The target was a bacterial ArsR family transcriptional regulator, or possibly one domain of it.

Target sequence: MNDFSQQFHAISDEKRQQILAHLEEKPRCVNEIVDLFQLSQSAVSKHLSVLKNAGLVEGNRSGQNVIYSLNHETLRCCCREFFQKFQCCNKLFSGKRSETL

Starting binder sequence: SREELREMIKEFVKDFGNKADFLRAFRFFLRFLLRSGDPEFVDAFFDNPEFIELLLEEFGDSEDEEVLREVKLLREEFERLKRRYRRRRRRRH

Predicted starting complex, target first:
Amino acid sequence: MNDFSQQFHAISDEKRQQILAHLEEKPRCVNEIVDLFQLSQSAVSKHLSVLKNAGLVEGNRSGQNVIYSLNHETLRCCCREFFQKFQCCNKLFSGKRSETL
Amino acid sequence: SREELREMIKEFVKDFGNKADFLRAFRFFLRFLLRSGDPEFVDAFFDNPEFIELLLEEFGDSEDEEVLREVKLLREEFERLKRRYRRRRRRRH
């Protein structure tokens, strides 16, 4: 549960959810993210570090800039794992997979 | 059973230590599920509202004002998403 717990806590912060929502629209450099939130660059970098360590975003160097993008597959898998942890979700797979504990 | 589900919800939240953060994350994932989830999983989730109703019951008697606020926000968001889901499903070709 450590990897999922890290991802869950990374998503539970309101500012990090807003960062993720903006990255859903398009990849963005650090300065664009800083402008959106009126936070210091160091505060934004700390939020991005938490998201990156959880595997939810990727930073790619483009010249002197770092471009951050959503890891869509990681987020999709995290969402699926979140709901699968509740046994009630077995009803959500009506006839498509066996009930296993 | 509904009682087993309640116990699992309580244990899961205790592991994370913050009920309000859990409800905020749940609301985030619920919105993401409708936009980007597998169609079959989305259909199964919205056709079985008992899970959300149990969640709202489990947190609805909290003494924490922040938790009660997040319960209200989750209920409102789920009702909104449920109506959008039903309209989209009727338009399916």
């Amino acid at each position: 549960m450590n990897d999922f717990s890290q991802q869950f806590h990374a998503i539970s912060d309101e500012k990090r959810q807003q960062i993720l929502a903006h990255l859903e629209e398009k990849p963005r450099c650090v300065n664009e993210i800083v402008d959106l939130f009126q936070l210091s660059q160091s505060a934004v970098s700390k939020h991005l570090s938490v998201l990156k360590n959880a595997g939810l975003v990727e930073g790619n160097r483009s010249g002197q800039n770092v471009i951050y993008s959503l890891n869509h597959e990681t987020l999709r898998c995290c969402c699926r794992e979140f709901f699968q942890k509740f046994q009630c979700c077995n009803k959500l797979f009506s006839g498509k997979r066996s009930e296993t504990l | 059973s509904r009682e087993e589900l309640r116990e699992m919800i309580k244990e899961f939240v205790k592991d994370f230590g913050n009920k309000a953060d859990f409800l905020r994350a749940f609301r985030f994932f619920l919105r993401f599920l409708l936009r980007s989830g597998d169609p079959e999983f989305v259909d199964a989730f919205f056709d079985n509202p008992e899970f959300i109703e149990l969640l709202l019951e489990e947190f609805g008697d909290s003494e924490d004002e922040e938790v009660l606020r997040e319960v209200k926000l989750l209920r409102e968001e789920f009702e909104r998403l449920k109506r959008r889901y039903r309209r989209r499903r009727r338009r399916r070709h």

Every structure and effect described here came from computed predictions rather than measurements.

The first design carried F22D+F28Q, and as I read the prediction, it was a large loss for binding. Both positions lay in the binder's second helix, where F22 had rested against target F82 and F86, and F28 against target I11, Q17, L20 and L75. With polar side chains in their place, the binder could not be reliably positioned. These largely hydrophobic surfaces probably needed nonpolar partners, although the pair left each replacement's share unknown. The starting binder remained the reference, meaning the best design so far and the basis for the next.

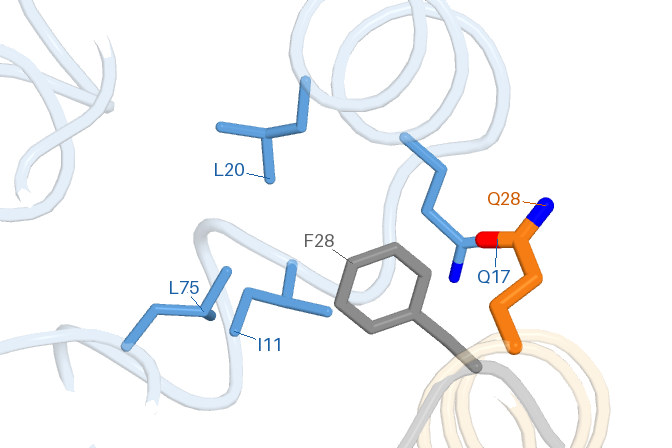
F28Q laid onto the earlier pose, with the old side chain gray, the new one orange, and target I11, Q17, L20 and L75 blue. Each close-up shows one of several predicted models, with close polar atoms joined by dashes; the description keeps to bonds found in a majority of the models.

What A44E did to predicted binding was leave it about as it was. This third-helix alanine had no consistent target partner, and the glutamate only grazed target N90. Binder M8 gained contact with target C88, and binder F12 with target F82, without evident benefit. The replacement was not kept.

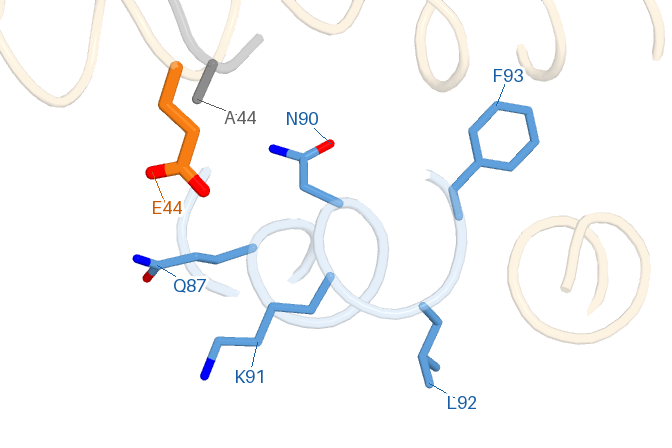
A44E with target Q87, N90, K91, L92 and F93.

Relative to the reference, F32Y+N48G did not appreciably alter the modelled association. In the second helix, tyrosine lay against target L75, R76 and C79 as phenylalanine had, suggesting room for the added hydroxyl. Binder position 48, in the third helix, made no lasting contact with either residue in place. Neither replacement went forward.

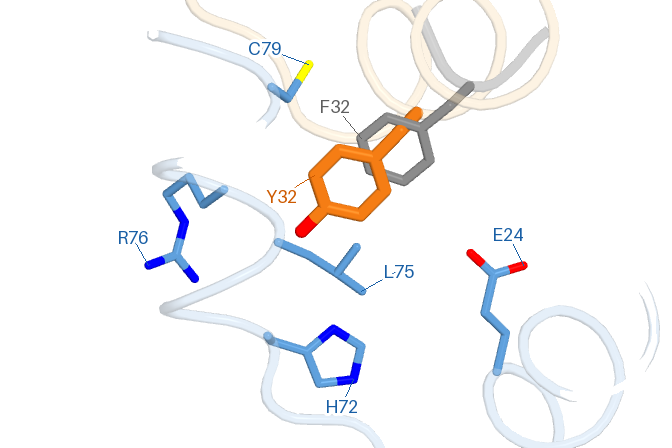
F32Y with target E24, H72, L75, R76 and C79.

According to the prediction, D21P appeared neutral for binding. The second-helix aspartate had touched target S12, and the proline kept that partner through a backbone hydrogen bond. Proline often disrupts helices but is better tolerated near their beginnings, which may have applied here. The reference retained aspartate.

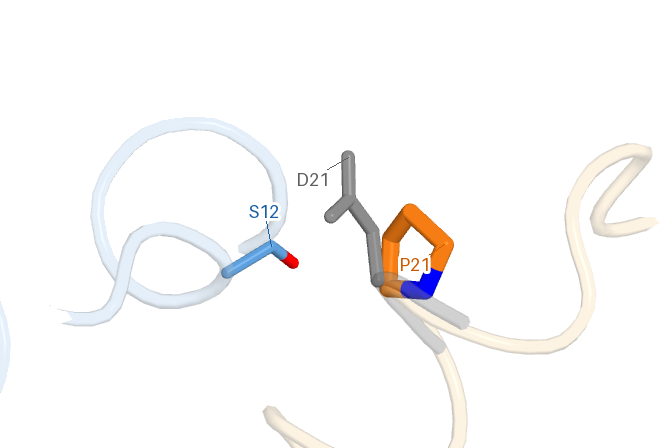
D21P with target S12.

When R24I+F28H was introduced into the reference, predicted binding weakened. In the second helix, R24 had leaned on target E14 and made a backbone hydrogen bond to target Q17, whereas isoleucine found no regular partner. Binder H28 met target S12, E14 and Q17, hydrogen bonding with the latter two, but gave up the phenylalanine's contacts with target I11, L20 and L75. The binder also shifted. The new polar contacts apparently failed to repay what was lost, though either replacement could have been responsible, and both were dropped.

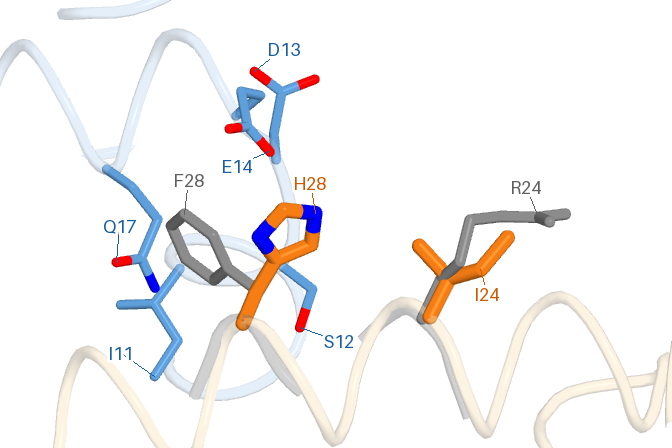
R24I+F28H, with the old binder laid onto the new pose, beside target I11, S12, D13, E14 and Q17.

To my eye, F41H was a non-event for predicted binding. The third-helix phenylalanine had contacted target F83, while the more polar histidine met target Q84 instead. Elsewhere, target F82 exchanged binder F22 for binder F12 as a partner. The original contact at position 41 seemed dispensable, and the reference stood.

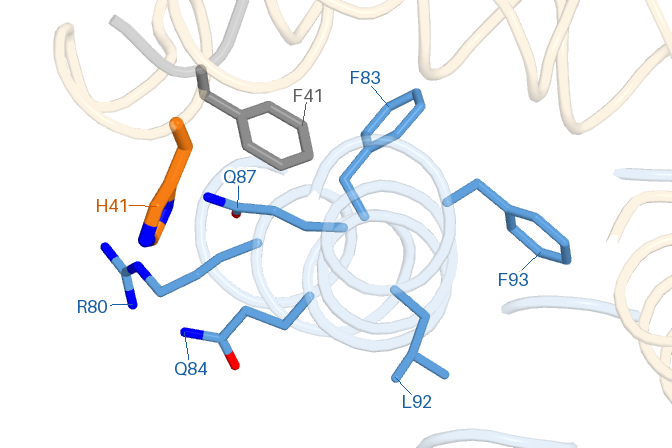
F41H with target R80, F83, Q84, Q87, L92 and F93.

What F41W did was leave computed binding much the same. Tryptophan was large enough to keep target F83 while also reaching target Q84. Taken with the histidine result, this suggested that the position accepted different rings without rewarding extra contact. Phenylalanine stayed.

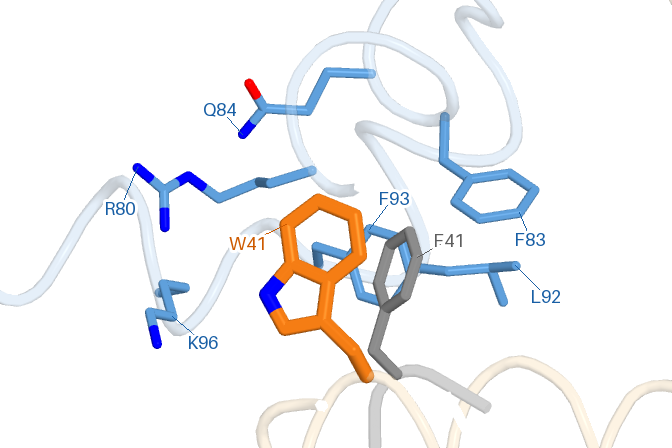
F41W with target R80, F83, Q84, L92, F93 and K96.

Compared with the reference, F32A made little difference to the predicted association. Removing the ring cost this second-helix position its contacts with target L75 and R76, leaving only C79. Binder S36 picked up target R76, however, and binder M8 and F12 gained target C88 and F82, respectively, which may have compensated. Alanine was not adopted.

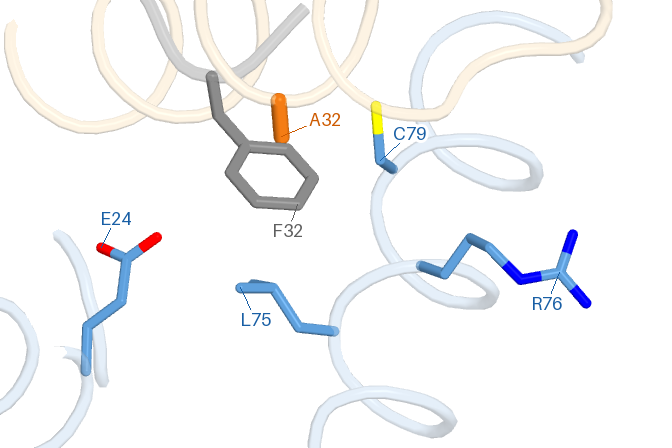
F32A with target E24, L75, R76 and C79.

Going by the calculation, F32L+A44D appeared neither to help nor to harm binding. Leucine preserved the nonpolar contacts with target L75 and C79 but lost R76. In the third helix, aspartate replaced an unengaged alanine and formed a hydrogen bond to target Q87 and a salt bridge with target K91. Such pairings compete with water, perhaps explaining the lack of net gain, although the replacements could also have offset each other. Neither was retained.

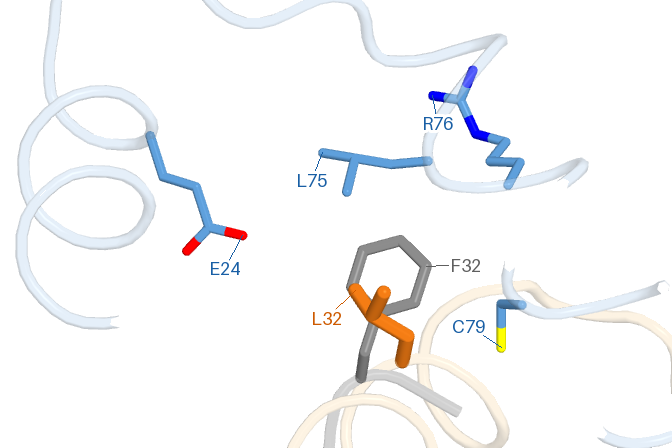
F32L with target E24, L75, R76 and C79.

When A25V entered the reference, predicted binding improved. This second-helix alanine had touched only target F8, whereas valine reached target I11, S12 and F82. Binder M8 also gained target C88. The larger, branched side chain probably filled spare room against a mostly hydrophobic surface. Because the replacement came alone, the gain could be assigned to it, and this design became the reference.

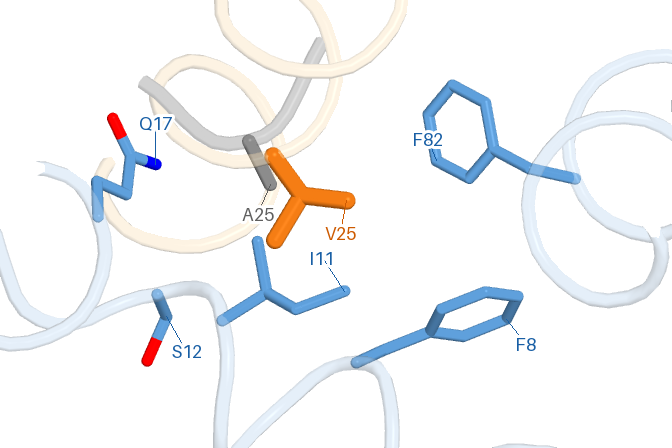
A25V with target F8, I11, S12, Q17 and F82.

As I saw it, L5Q+P49A was a gain for predicted binding. Neither binder position 5, in the first helix, nor position 49, in the third, consistently touched the target before or after, so their contacts did not explain the result. Glutamine suits solvent exposure better than leucine, and alanine favors helices more than proline, making an effect on the binder's own fold conceivable. Neither could be credited separately, and both joined V25 in the reference.

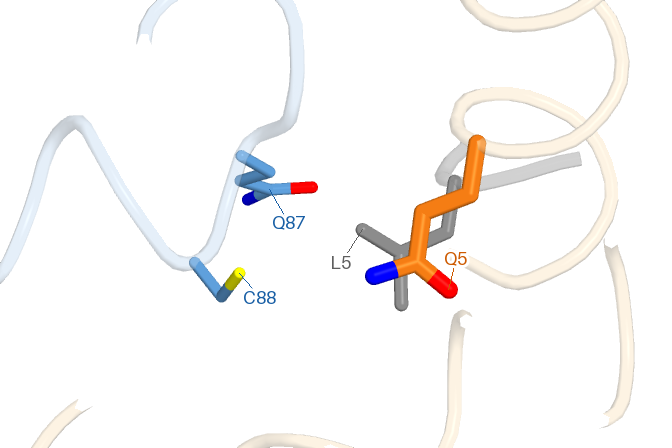
L5Q with target Q87 and C88.

What F22H did to modelled binding was weaken it severely. The second-helix phenylalanine had sat against target F82 and F86, but histidine met target F8 instead, and the binder moved. Binder F16 and F29 lost target F8, and binder F12 lost target F82. New contacts, including a salt bridge between binder R27 and target E14, did not rescue the design, which was set aside. A ring alone seemed insufficient here: consistent with the earlier design containing F22D, the site appeared to need a hydrophobic side chain.

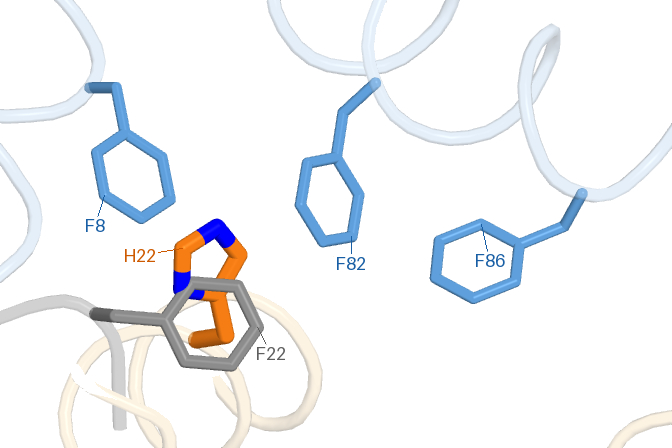
F22H with target F8, F82 and F86.

Relative to the reference, F26E weakened the predicted association. From the second helix, F26 had nestled against target F82, F83 and F86. Glutamate kept only F82 from that aromatic cluster and added a hydrogen bond to target Q87. That bond was probably poor compensation for lost packing and for placing a charge beside nonpolar rings. The reference kept phenylalanine.

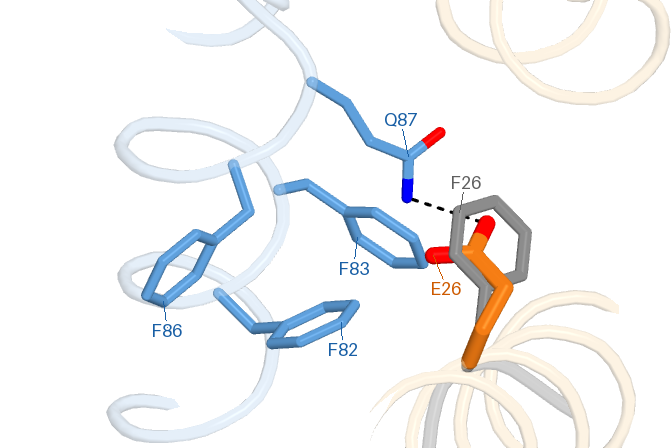
F26E with target F82, F83, F86 and Q87.

According to the prediction, F28E appeared to compromise binding badly. The second-helix ring had covered target I11, Q17, L20 and L75, and with glutamate no dependable arrangement of the complex emerged, so new contacts could not be read. This replacement isolated position 28 as the earlier glutamine and histidine designs had not. All three were consistent with a need for nonpolar bulk there, and F28 stayed.

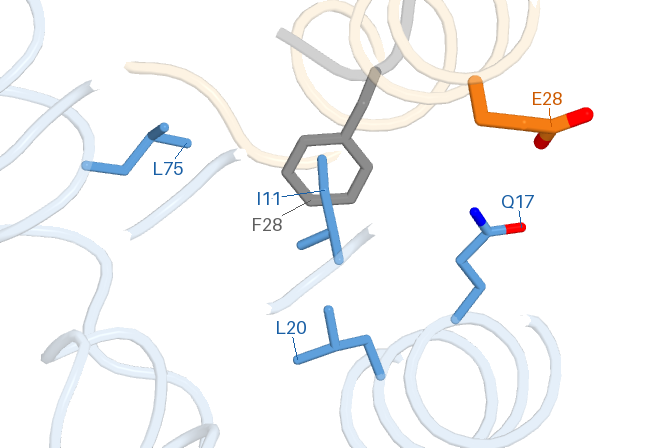
F28E with target I11, Q17, L20 and L75.

When F45L was introduced, computed binding was left essentially unchanged. The third-helix phenylalanine had pressed against target F83 and L92, while leucine merely brushed L92. Binder F41 gained contact with target F83, so a neighboring ring may have covered for the missing one. The replacement was not carried forward.

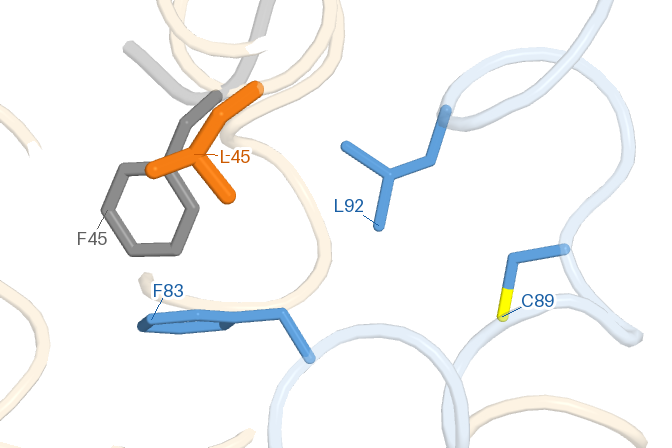
F45L with target F83, C89 and L92.

On my reading, F12Y was a gain for predicted binding. In the first helix, tyrosine retained the phenylalanine's contacts with target F82, K85 and F86 and added a hydrogen bond to the backbone of target F82. Binder V25 also gained target F8. The likely advantage was that the hydroxyl supplied a polar interaction while the ring went on doing its hydrophobic work. This design became the reference.

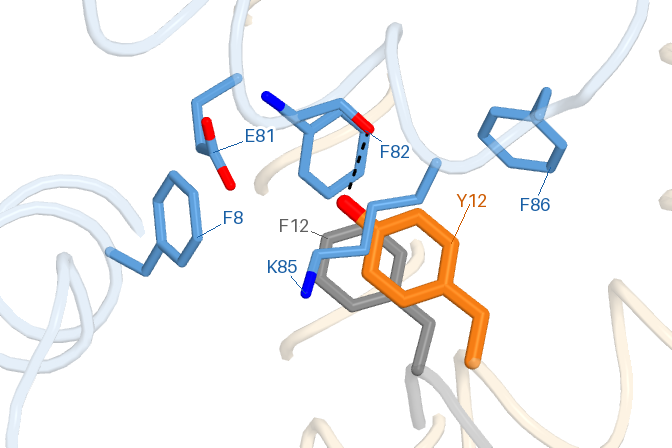
F12Y with target F8, E81, F82, K85 and F86.

What A44N did to expected binding was leave it roughly where it stood. In this reference, the third-helix alanine rested on target L92, whereas asparagine only skimmed target L92 and G95. As in the glutamate and aspartate designs, the position seemed to tolerate a polar side chain without profiting from it. Alanine was retained.

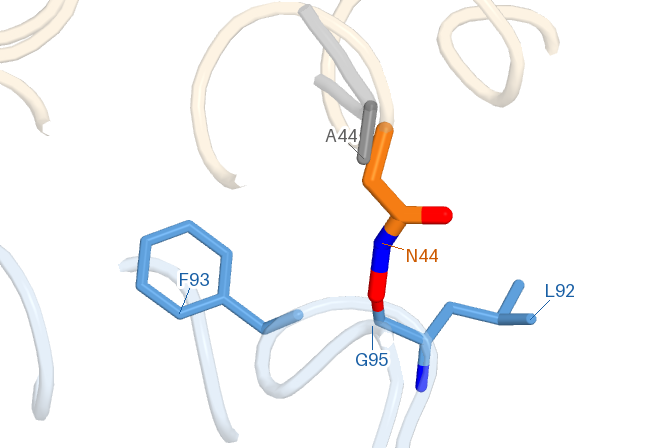
A44N with target L92, F93 and G95.

The best design overall carried L5Q+F12Y+A25V+P49A. Its predicted binding was far better than that of the starting binder, and its interface was modelled with confidence.

Final binder sequence: SREEQREMIKEYVKDFGNKADFLRVFRFFLRFLLRSGDPEFVDAFFDNAEFIELLLEEFGDSEDEEVLREVKLLREEFERLKRRYRRRRRRRH

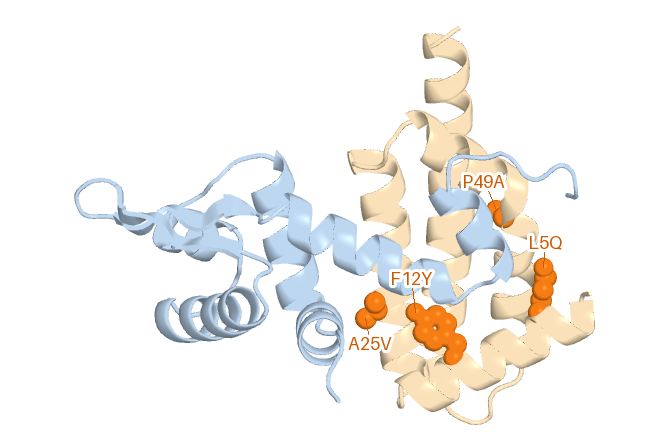
The final complex, with the target pale blue, the binder pale orange and the side chains of L5Q+F12Y+A25V+P49A as orange spheres.

What the predictions favored against this target was a hydrophobic face on the binder's second helix. Binder F22 and F26 met the aromatic cluster around target F82, while binder F28 covered the patch containing target I11, L20 and L75. Phenylalanine fared best among the residues tried at all three positions. Binder F29 also lay against this surface, although it was never replaced. Within that framework, the predictions preferred valine to alanine at binder position 25, and at position 12 a tyrosine able both to pack and to hydrogen bond with the target backbone. They also favored binder Q5 and A49 as a pair, for reasons the contacts did not reveal.

Binder positions 21, 32, 41, 44, 45 and 48 accepted the alternatives tried with little predicted effect. The changes to avoid were polar or charged replacements at binder positions 22, 26 and 28, even when they offered new hydrogen bonds. The predictions favored keeping that nonpolar core intact, filling space beside it, and adding a polar contact where it cost no existing packing.